Shaping a minibinder for a lipocalin-like domain

A site lined with oily side chains and edged with charges poses a double problem: a binder must cover the nonpolar surface while leaving polar groups either a partner or access to water. The lipocalin-like domain-containing protein from Xanthocytophaga presented such a site, spread over helices, strands and loops. Every structure and binding effect described here was predicted by computation rather than measured.

Target sequence: MKKNFYLFTLFVYVTFSSFKSDTTEQYLIRKWKFDAEATKKTIEKSFEAGSDPEADKFVKGMIDYFLNRLTGSTTEYQQGGILLTTLVDDQATKTIKGSWRIDKNTNELVLIENSTKKREERVKILSISNTRLELGIDGITKKGPLSIIYIATE

Starting binder, 63 residues with three helices: MKEPKENFKELAKILIALFRTIPPFYSRKSYFKEMYPFLKEFKNDKYEKRVLKEFKELLKEEK

Computed backbone of the complex, before any changes:
């Protein structure tokens, strides 16, 4: 009898803990548009000048080019852990399906490949609201995480 | 100041991160198929060859 009460108490605690973390998932469960301009600004703030100014110019130009190519991309997080990424290329669209979850212990967004290997990518949720999402990826620059900015589509 | 090698490696890491986060293609082969058309636009430049080398090296270590 005491074990049954203890298990019920643990079940309620786990359920309540999931409810307390629902705010992040509630904000996340929407369609997000990639913000190339804001993302570029965060990358430029972390950029360190190198010993070769022409190499620096080339690197900055490539970053700008690829960020511009991703303009119009959307990422949608759906209830049930469904992830849909839409890429737009000259009025054509391509939708890529994956999975997602939140690791509540690390506050990480886990992106999961829809394949037999189920490869994972982990990104930090640096900030989130019903209008803005900032993801962070460590180990890219020496000045902190690479920030990727999204704006909610409404 | 950073050496040019560090800048090209950082660029490759940024590109990989963008294409892992925005399109959820996570296999080495899928990344190369999605990235290669973009990289071809920078052909005939020593910097482009260096970026491609760093990109391939980072993807080799993926398992």
């Amino acid at each position: 009898m005491k074990k049954n009460f203890y298990l019920f108490t643990l079940f309620v605690y786990v359920t309540f803990s999931s409810f307390k973390s629902d705010t992040t998932e509630q904000y996340l469960i929407r369609k997000w548009k990639f913000d190339a301009e804001a993302t570029k600004k965060t990358i430029e703030k972390s950029f360190e000048a190198g010993s070769d100014p022409e190499a620096d110019k080339f690197v900055k130009g490539m970053i700008d080019y690829f960020l511009n190519r991703l303009t119009g991309s959307t990422t949608e997080y759906q209830q049930g852990g469904i992830l849909l990424t839409t890429l737009v290329d000259d009025q054509a669209t391509k939708t890529i399906k994956g999975s997602w979850r939140i690791d509540k212990n690390t506050n990480e967004l886990v992106l999961i490949e829809n394949s037999t290997k189920k490869r994972e990518e982990r990104v930090k949720i640096l900030s989130i609201s019903n209008t803005r999402l900032e993801l962070g990826i460590d180990g890219i620059t020496k000045k902190g995480p690479l920030s990727i900015i999204y704006i909610a589509t409404e | 100041m950073k050496e040019p090698k560090e800048n090209f490696k950082e660029l490759a890491k940024i590109l990989i991160a963008l294409f892992r986060t925005i399109p959820p293609f996570y296999s080495r082969k899928s990344y190369f198929k999605e990235m290669y058309p973009f990289l071809k636009e920078f052909k005939n430049d020593k910097y482009e060859k260096r970026v491609l080398k760093e990109f391939k090296e980072l993807l080799k270590e993926e398992k």

A script chose substitutions in the binder, and each variant was built on and compared with the best design so far. Substitutions were carried forward only where stated.

The first variant, L11P, replaced a helix 1 leucine that lay against the target's Val59, Met62 and Ile63. Per the model, binding moved downward. Proline kept only Val59; it probably both covered the nonpolar patch poorly and, lacking a backbone NH, disturbed the helix.

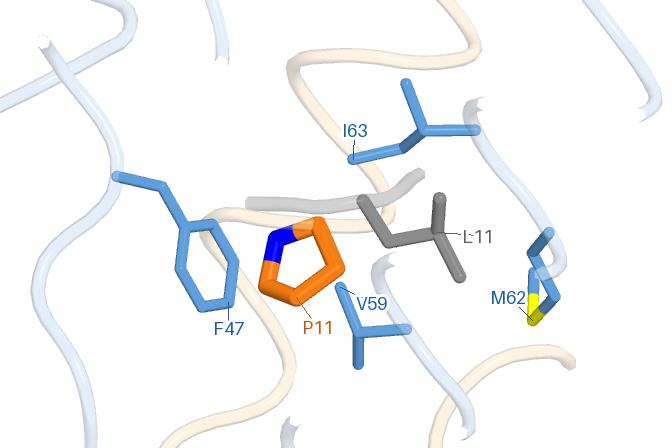
L11P, with the old side chain gray, the new one orange, and target residues Phe47, Val59, Met62 and Ile63 blue. Throughout, dashed lines are the polar contacts of just the one model drawn; the discussion ignores those that don't recur across predictions.

N7K changed a helix 1 asparagine that hydrogen-bonded to the target's Asp56. Binding was predicted to improve, and N7K was carried forward. Lysine formed a salt bridge with Asp56 and a hydrogen bond to the backbone of target Glu48, suggesting that a long, positive side chain suited this acidic edge.

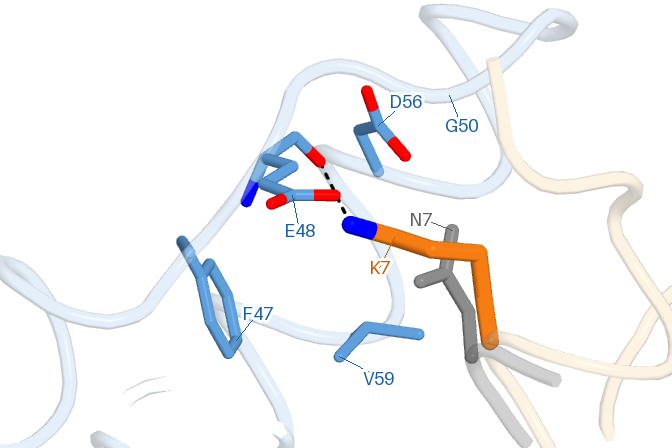
N7K beside target residues Glu48, Gly50 and Asp56.

In F8L+P37V+L39E, the binder's Phe8 in helix 1 had touched target Ala55 and Val59; in helix 2, Pro37 had no lasting partner and Leu39 met target Met62. The target was expected to be bound about as well as before. Leu8 shifted to target Phe58, Val37 reached target Tyr65, and Glu39 held no contact, so gains may have offset losses.

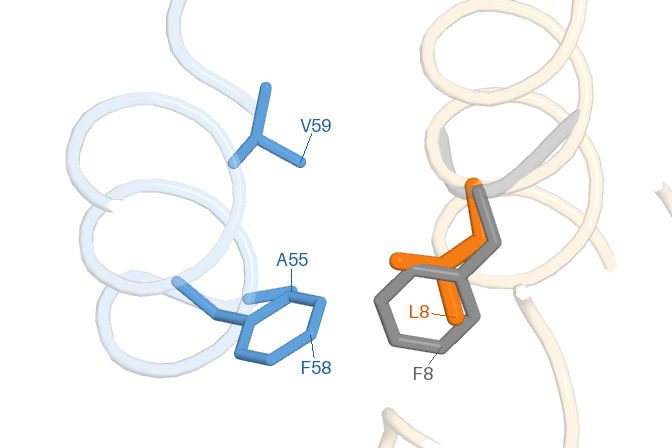
F8L beside target residues Ala55, Phe58 and Val59.

E34L+E48Y replaced two binder glutamates, one in helix 2 near the target's Asp89 and one in helix 3 grazing its Phe58. Modelled binding moved sharply upward, and both substitutions were kept. Leu34 had no persistent contact and Tyr48 still only grazed Phe58, while the binder's Lys2 gained a salt bridge to the target's Glu48. Relief of repulsion from Asp89 was a plausible cause, although neither substitution was tested alone.

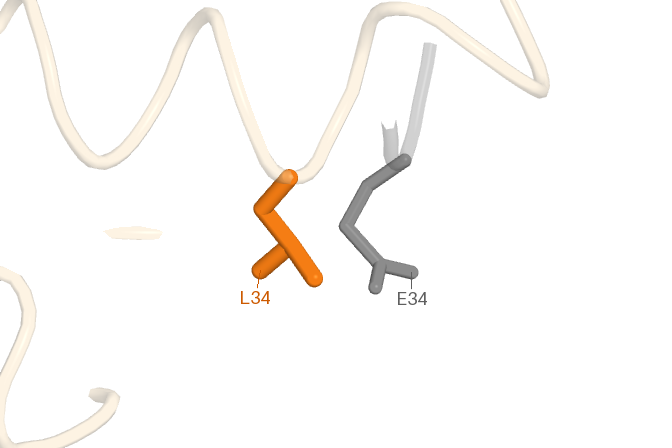
E34L, with no target residue near enough to be drawn.

L15R+V51A altered a helix 1 leucine resting on target Met62 and Phe66 and a helix 3 valine on target Phe58. Predicted binding deteriorated greatly. Arginine retained only Met62, and alanine merely brushed Phe58 and Met62. A charge among oily groups is costly to strip of water, and this cost may have compounded the thinner packing.

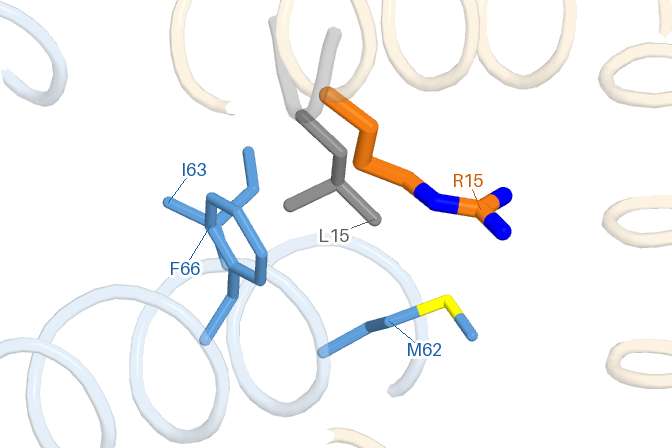
L15R beside target residues Met62, Ile63 and Phe66.

P4V+I22V changed both ends of helix 1, where Pro4 contacted target Asp52 and Ala55, and Ile22 contacted target Leu70, Thr85 and Leu87. The target was predicted to be bound far worse. Val4 kept the same partners, whereas Val22 kept Leu70 but exchanged the others for target Phe34. The shorter reach at position 22 was a possible cause.

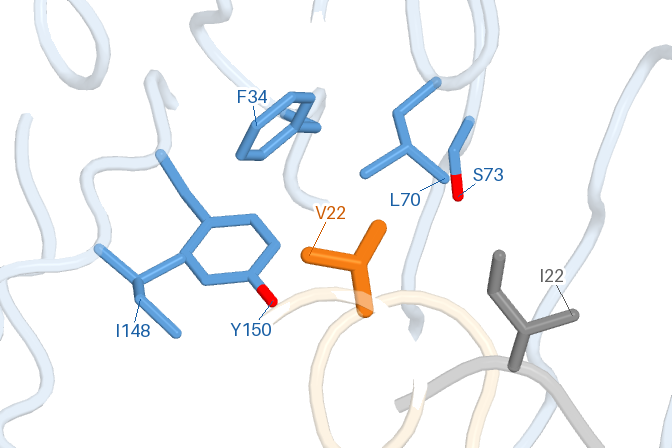
I22V, with the old binder overlaid on the new pose, near target Phe34, Leu70 and Ile148.

In L11A+T21I+P24F, Leu11 had covered target Val59, Met62 and Ile63. Thr21, in helix 1, had touched target Leu111 and Leu135 and hydrogen-bonded to Tyr150, while Pro24, in the following loop, skimmed target Glu113. Per the model, binding fell. Ile21 and Phe24 packed broadly across the target's strands, but the hydrogen bond disappeared and Ala11 reached only Val59. The added packing apparently did not repay the losses.

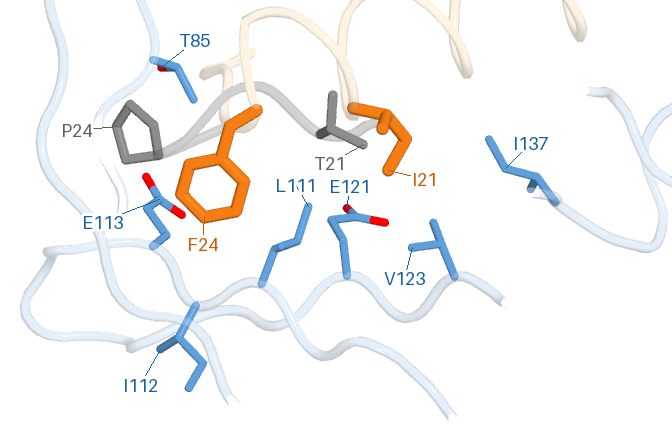
T21I+P24F among target residues Thr85, Leu111, Glu113, Val123 and Ile137.

L11A+T21I+S27T repeated two of those substitutions and changed a loop serine that hydrogen-bonded to target Arg119. Binding was predicted to deteriorate severely. Ala11 again met only Val59, Ile21 lay on target Ile137 and Ile148, and Thr27 scarcely reached Arg119. Lost hydrogen bonds may have added to the cost of shrinking Leu11.

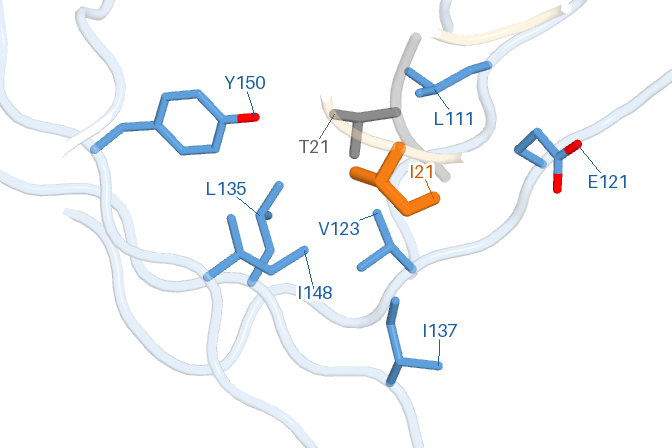
T21I among target residues Leu111, Leu135, Ile137, Ile148 and Tyr150.

I14V+V51L shortened a helix 1 isoleucine set among target Ile43, Ile63, Ile140 and Leu146, and enlarged the valine on target Phe58. The target was expected to be bound much worse. Val14 traded Ile63 for target Phe47, and Leu51 added target Met62. These modest changes hardly explained the drop, though the binder's N-terminus also lost hydrogen bonds to target Ser51.

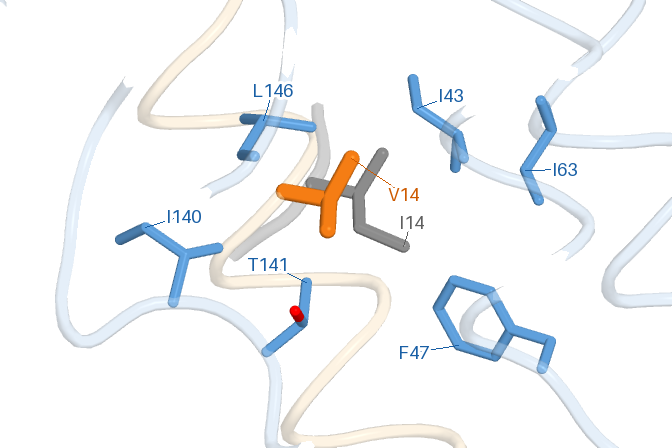
I14V among target residues Ile43, Phe47, Ile63, Ile140 and Leu146.

In A17H+F19Q+L59I, helix 1 residues Ala17 and Phe19 had touched target Ile137 and target Phe66 and Leu70, respectively; Leu59 in helix 3 had no regular partner. Modelled binding moved neither up nor down appreciably. His17 added target Ile140 and Ile148, perhaps compensating for Gln19's faint contact, while Ile59 stayed unengaged.

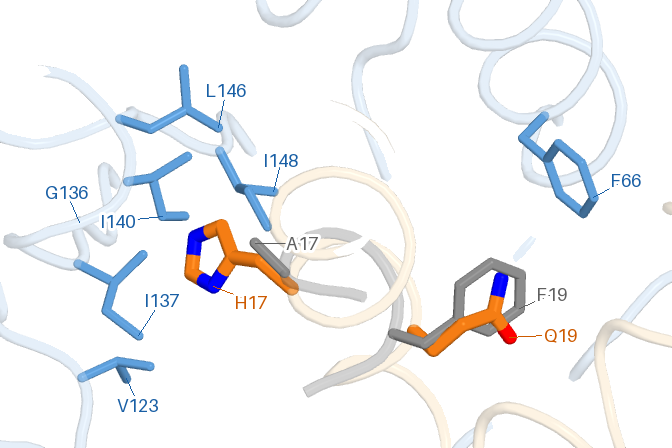
A17H+F19Q near target residues Phe66, Ile137, Ile140 and Ile148.

L18I+P23A+F55I changed a helix 1 leucine on target Leu67 and Leu70, a loop proline on target Thr85 and Ile96, and a helix 3 phenylalanine without lasting target contact. Predicted binding improved, and all three joined the best design so far. Ile18 kept Leu67, Ala23 met target Leu87, and Ile55 remained unengaged. The binder's Ile22 gained target Phe34 and its Pro24 gained Thr85, hinting at a better-seated loop, even though Thr21 lost its hydrogen bond to target Tyr150.

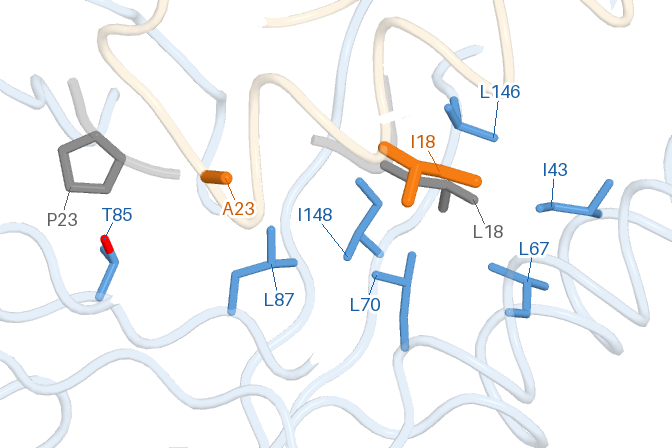
L18I+P23A near target residues Leu67, Leu70, Thr85 and Leu87.

Before T21I+P37G+F42E, Thr21 touched target Ile148, Pro37 made a backbone hydrogen bond to target Arg69, and Phe42 in helix 2 covered target Phe58, Gly61, Met62 and Tyr65. The target was predicted to be bound worse. Ile21 added target Val123 and Ile137, but Gly37 lost the hydrogen bond and Glu42 kept only Phe58. Exchanging a well-packed ring for a charge probably contributed, and glycine may have loosened the helix.

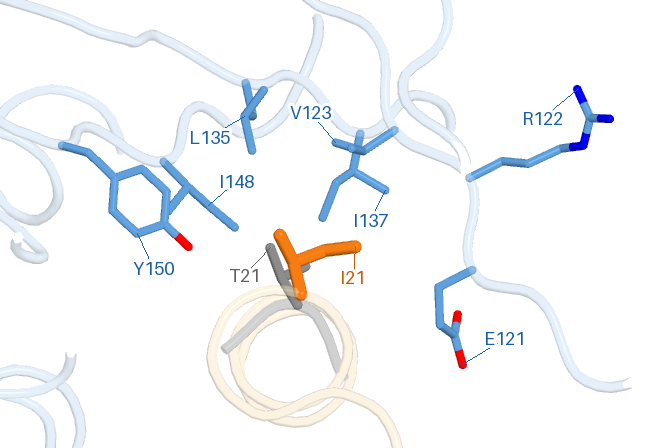
T21I beside target residues Val123, Ile137 and Ile148.

F38Y added a hydroxyl to a helix 2 ring lying against target Phe66, Arg69, Leu70 and Asp89. Computed binding stayed roughly level. Tyrosine preserved those contacts and hydrogen-bonded to Asp89, a bond that perhaps only replaced those both groups could make with water.

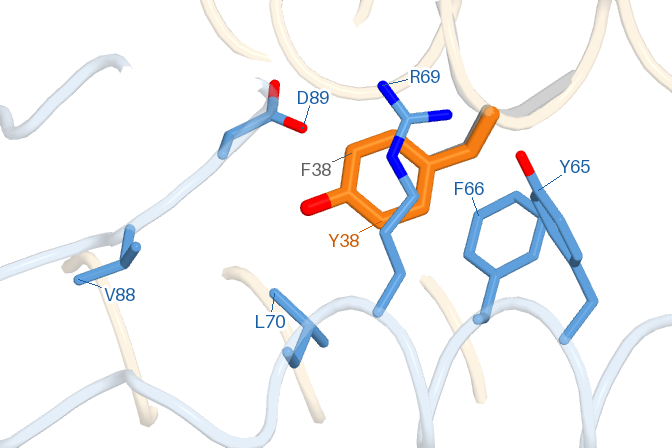
F38Y among target residues Phe66, Arg69, Leu70 and Asp89.

In A17L+P24K+Y47M, Ala17 had met target Ile137 and Ile140, and Pro24 target Thr85 and Leu111. Tyr47 in helix 3 had hydrogen-bonded to target Asp52 and leaned on Glu54, Ala55 and Phe58. Binding was predicted to deteriorate greatly. Leu17 found no new partners, Met47 kept the packing without the hydrogen bond, and Lys24 only skimmed target Leu111 and Glu113. The loop may have been unseated, since the binder's nearby Arg20 also lost its salt bridge to target Glu121.

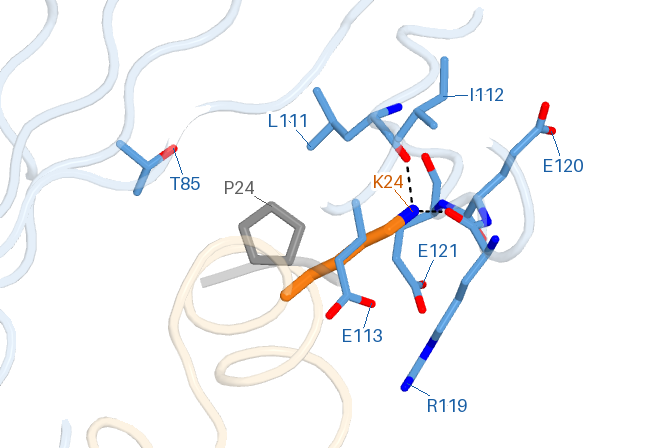
P24K near target residues Thr85, Leu111, Glu113 and Glu121.

Y47H changed that same tyrosine alone. The target was expected to be bound about as well as by the best design so far. Histidine retained target Glu54 and Phe58 but lost Ala55 and the bond to Asp52, which suggested that this hydrogen bond was dispensable.

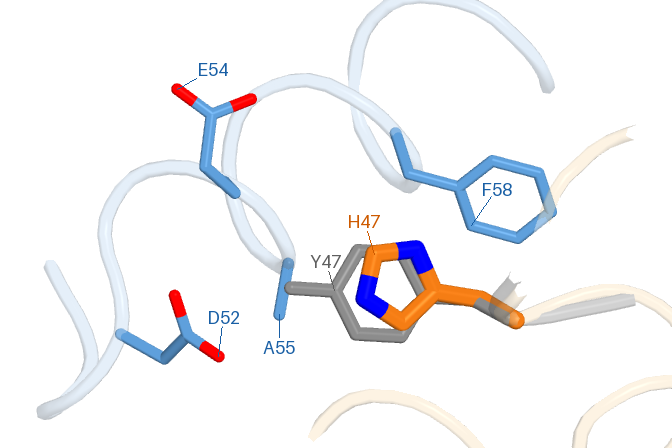
Y47H beside target residues Asp52, Glu54, Ala55 and Phe58.

P4L replaced the proline at the start of helix 1, which rested on target Asp52. Per the model, binding hardly moved. Leucine kept that contact. This tolerance pointed toward I22V as the liability in P4V+I22V, without proving it.

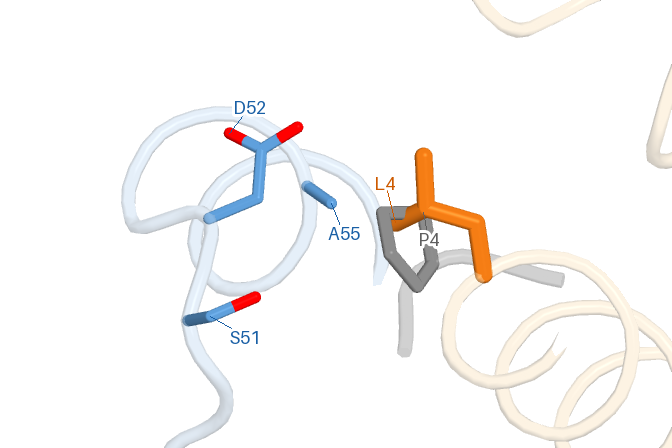
P4L beside target residues Ser51, Asp52 and Ala55.

F25G+D45K altered two loop residues: Phe25, spread over target Leu83, Leu111, Ile112 and Glu113, and Asp45, against target Phe58. Predicted binding persisted essentially unchanged. Lys45 kept Phe58, while Gly25 made only glancing contacts. Neighbours may have compensated, as the binder's Pro24 reached Leu83 and its Ile22 gained a backbone hydrogen bond to target Thr85.

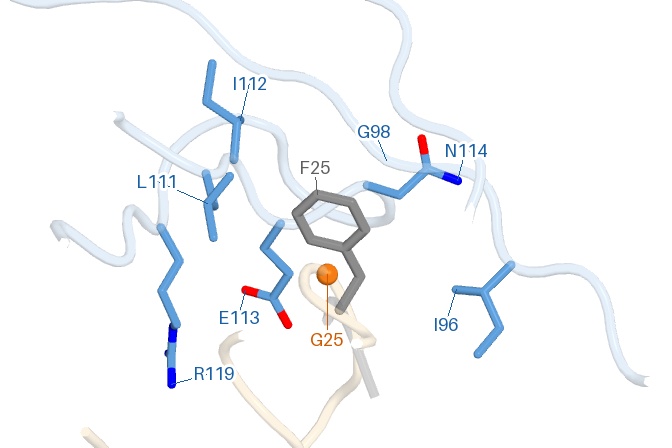
F25G near target residues Leu111, Ile112, Glu113 and Asn114.

E41R reversed the charge of a helix 2 residue lying on target Tyr65. The target was predicted to be bound about equally well. Arginine also lay on Tyr65, so the sign of the charge seemed unimportant there.

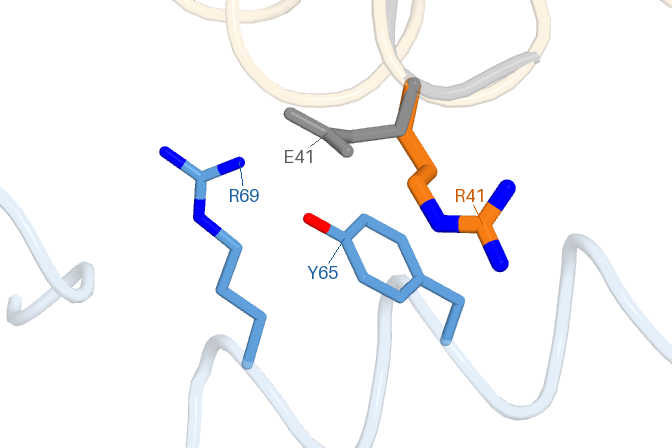
E41R beside target residues Tyr65 and Arg69.

P24D+E41G replaced the proline on target Thr85 and Leu111 and the glutamate on target Tyr65. Modelled binding moved downward. Gly41 made a backbone hydrogen bond to Tyr65, Asp24 only grazed target Glu113, and the binder's Phe25 lost target Leu111 and Ile112. An acid near target glutamates probably suited the loop poorly, though glycine in helix 2 could also have contributed.

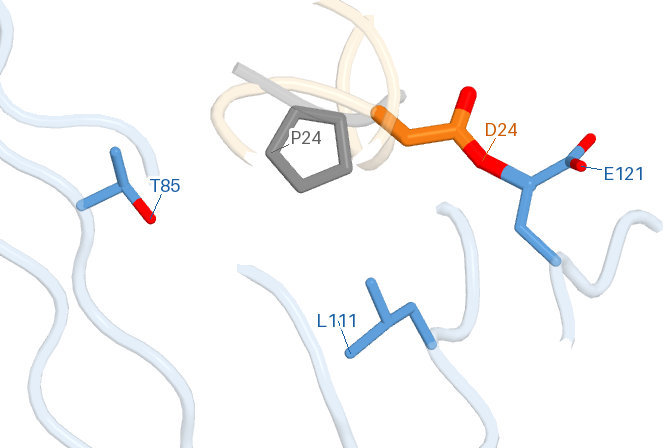
P24D near target residues Thr85, Leu111 and Glu121.

The best design overall carried N7K+L18I+P23A+E34L+E48Y+F55I. It was predicted to bind far better than the start, and its interface was modelled with confidence.

Final sequence: MKEPKEKFKELAKILIAIFRTIAPFYSRKSYFKLMYPFLKEFKNDKYYKRVLKEIKELLKEEK

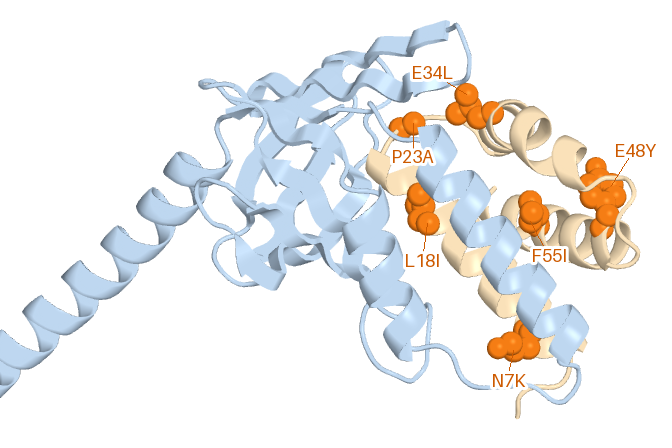
The final complex, with the target pale blue, the binder pale orange, and side chains that differ from the start as orange spheres.

The predictions favored a nonpolar face on binder helix 1, with substantial aliphatic side chains at positions 11, 14, 15, 18 and 22 meeting the target's Val59, Met62, Ile43, Phe66, Leu67 and Phe34. Aromatic rings at binder positions 38, 42 and 47, along with Val51, extended the cover along the target helix bearing Phe58 and Tyr65. At the edges, the predictions favored lysine at binder position 7 opposite target Asp56, the only gain traced to a single substitution, and probably an uncharged residue at position 34 near target Asp89. Binder positions 4, 25, 41 and 47 tolerated some change.

The predictions disfavored proline at binder position 11. On the weaker evidence of combined substitutions, they also argued against shrinking positions 11, 14 or 22, placing charges at 15, 24 or 42, and replacing Thr21, Pro24 or Val51. Extra contacts alone did not ensure better predicted binding, which tended to follow a preserved nonpolar core with compatible charges around it.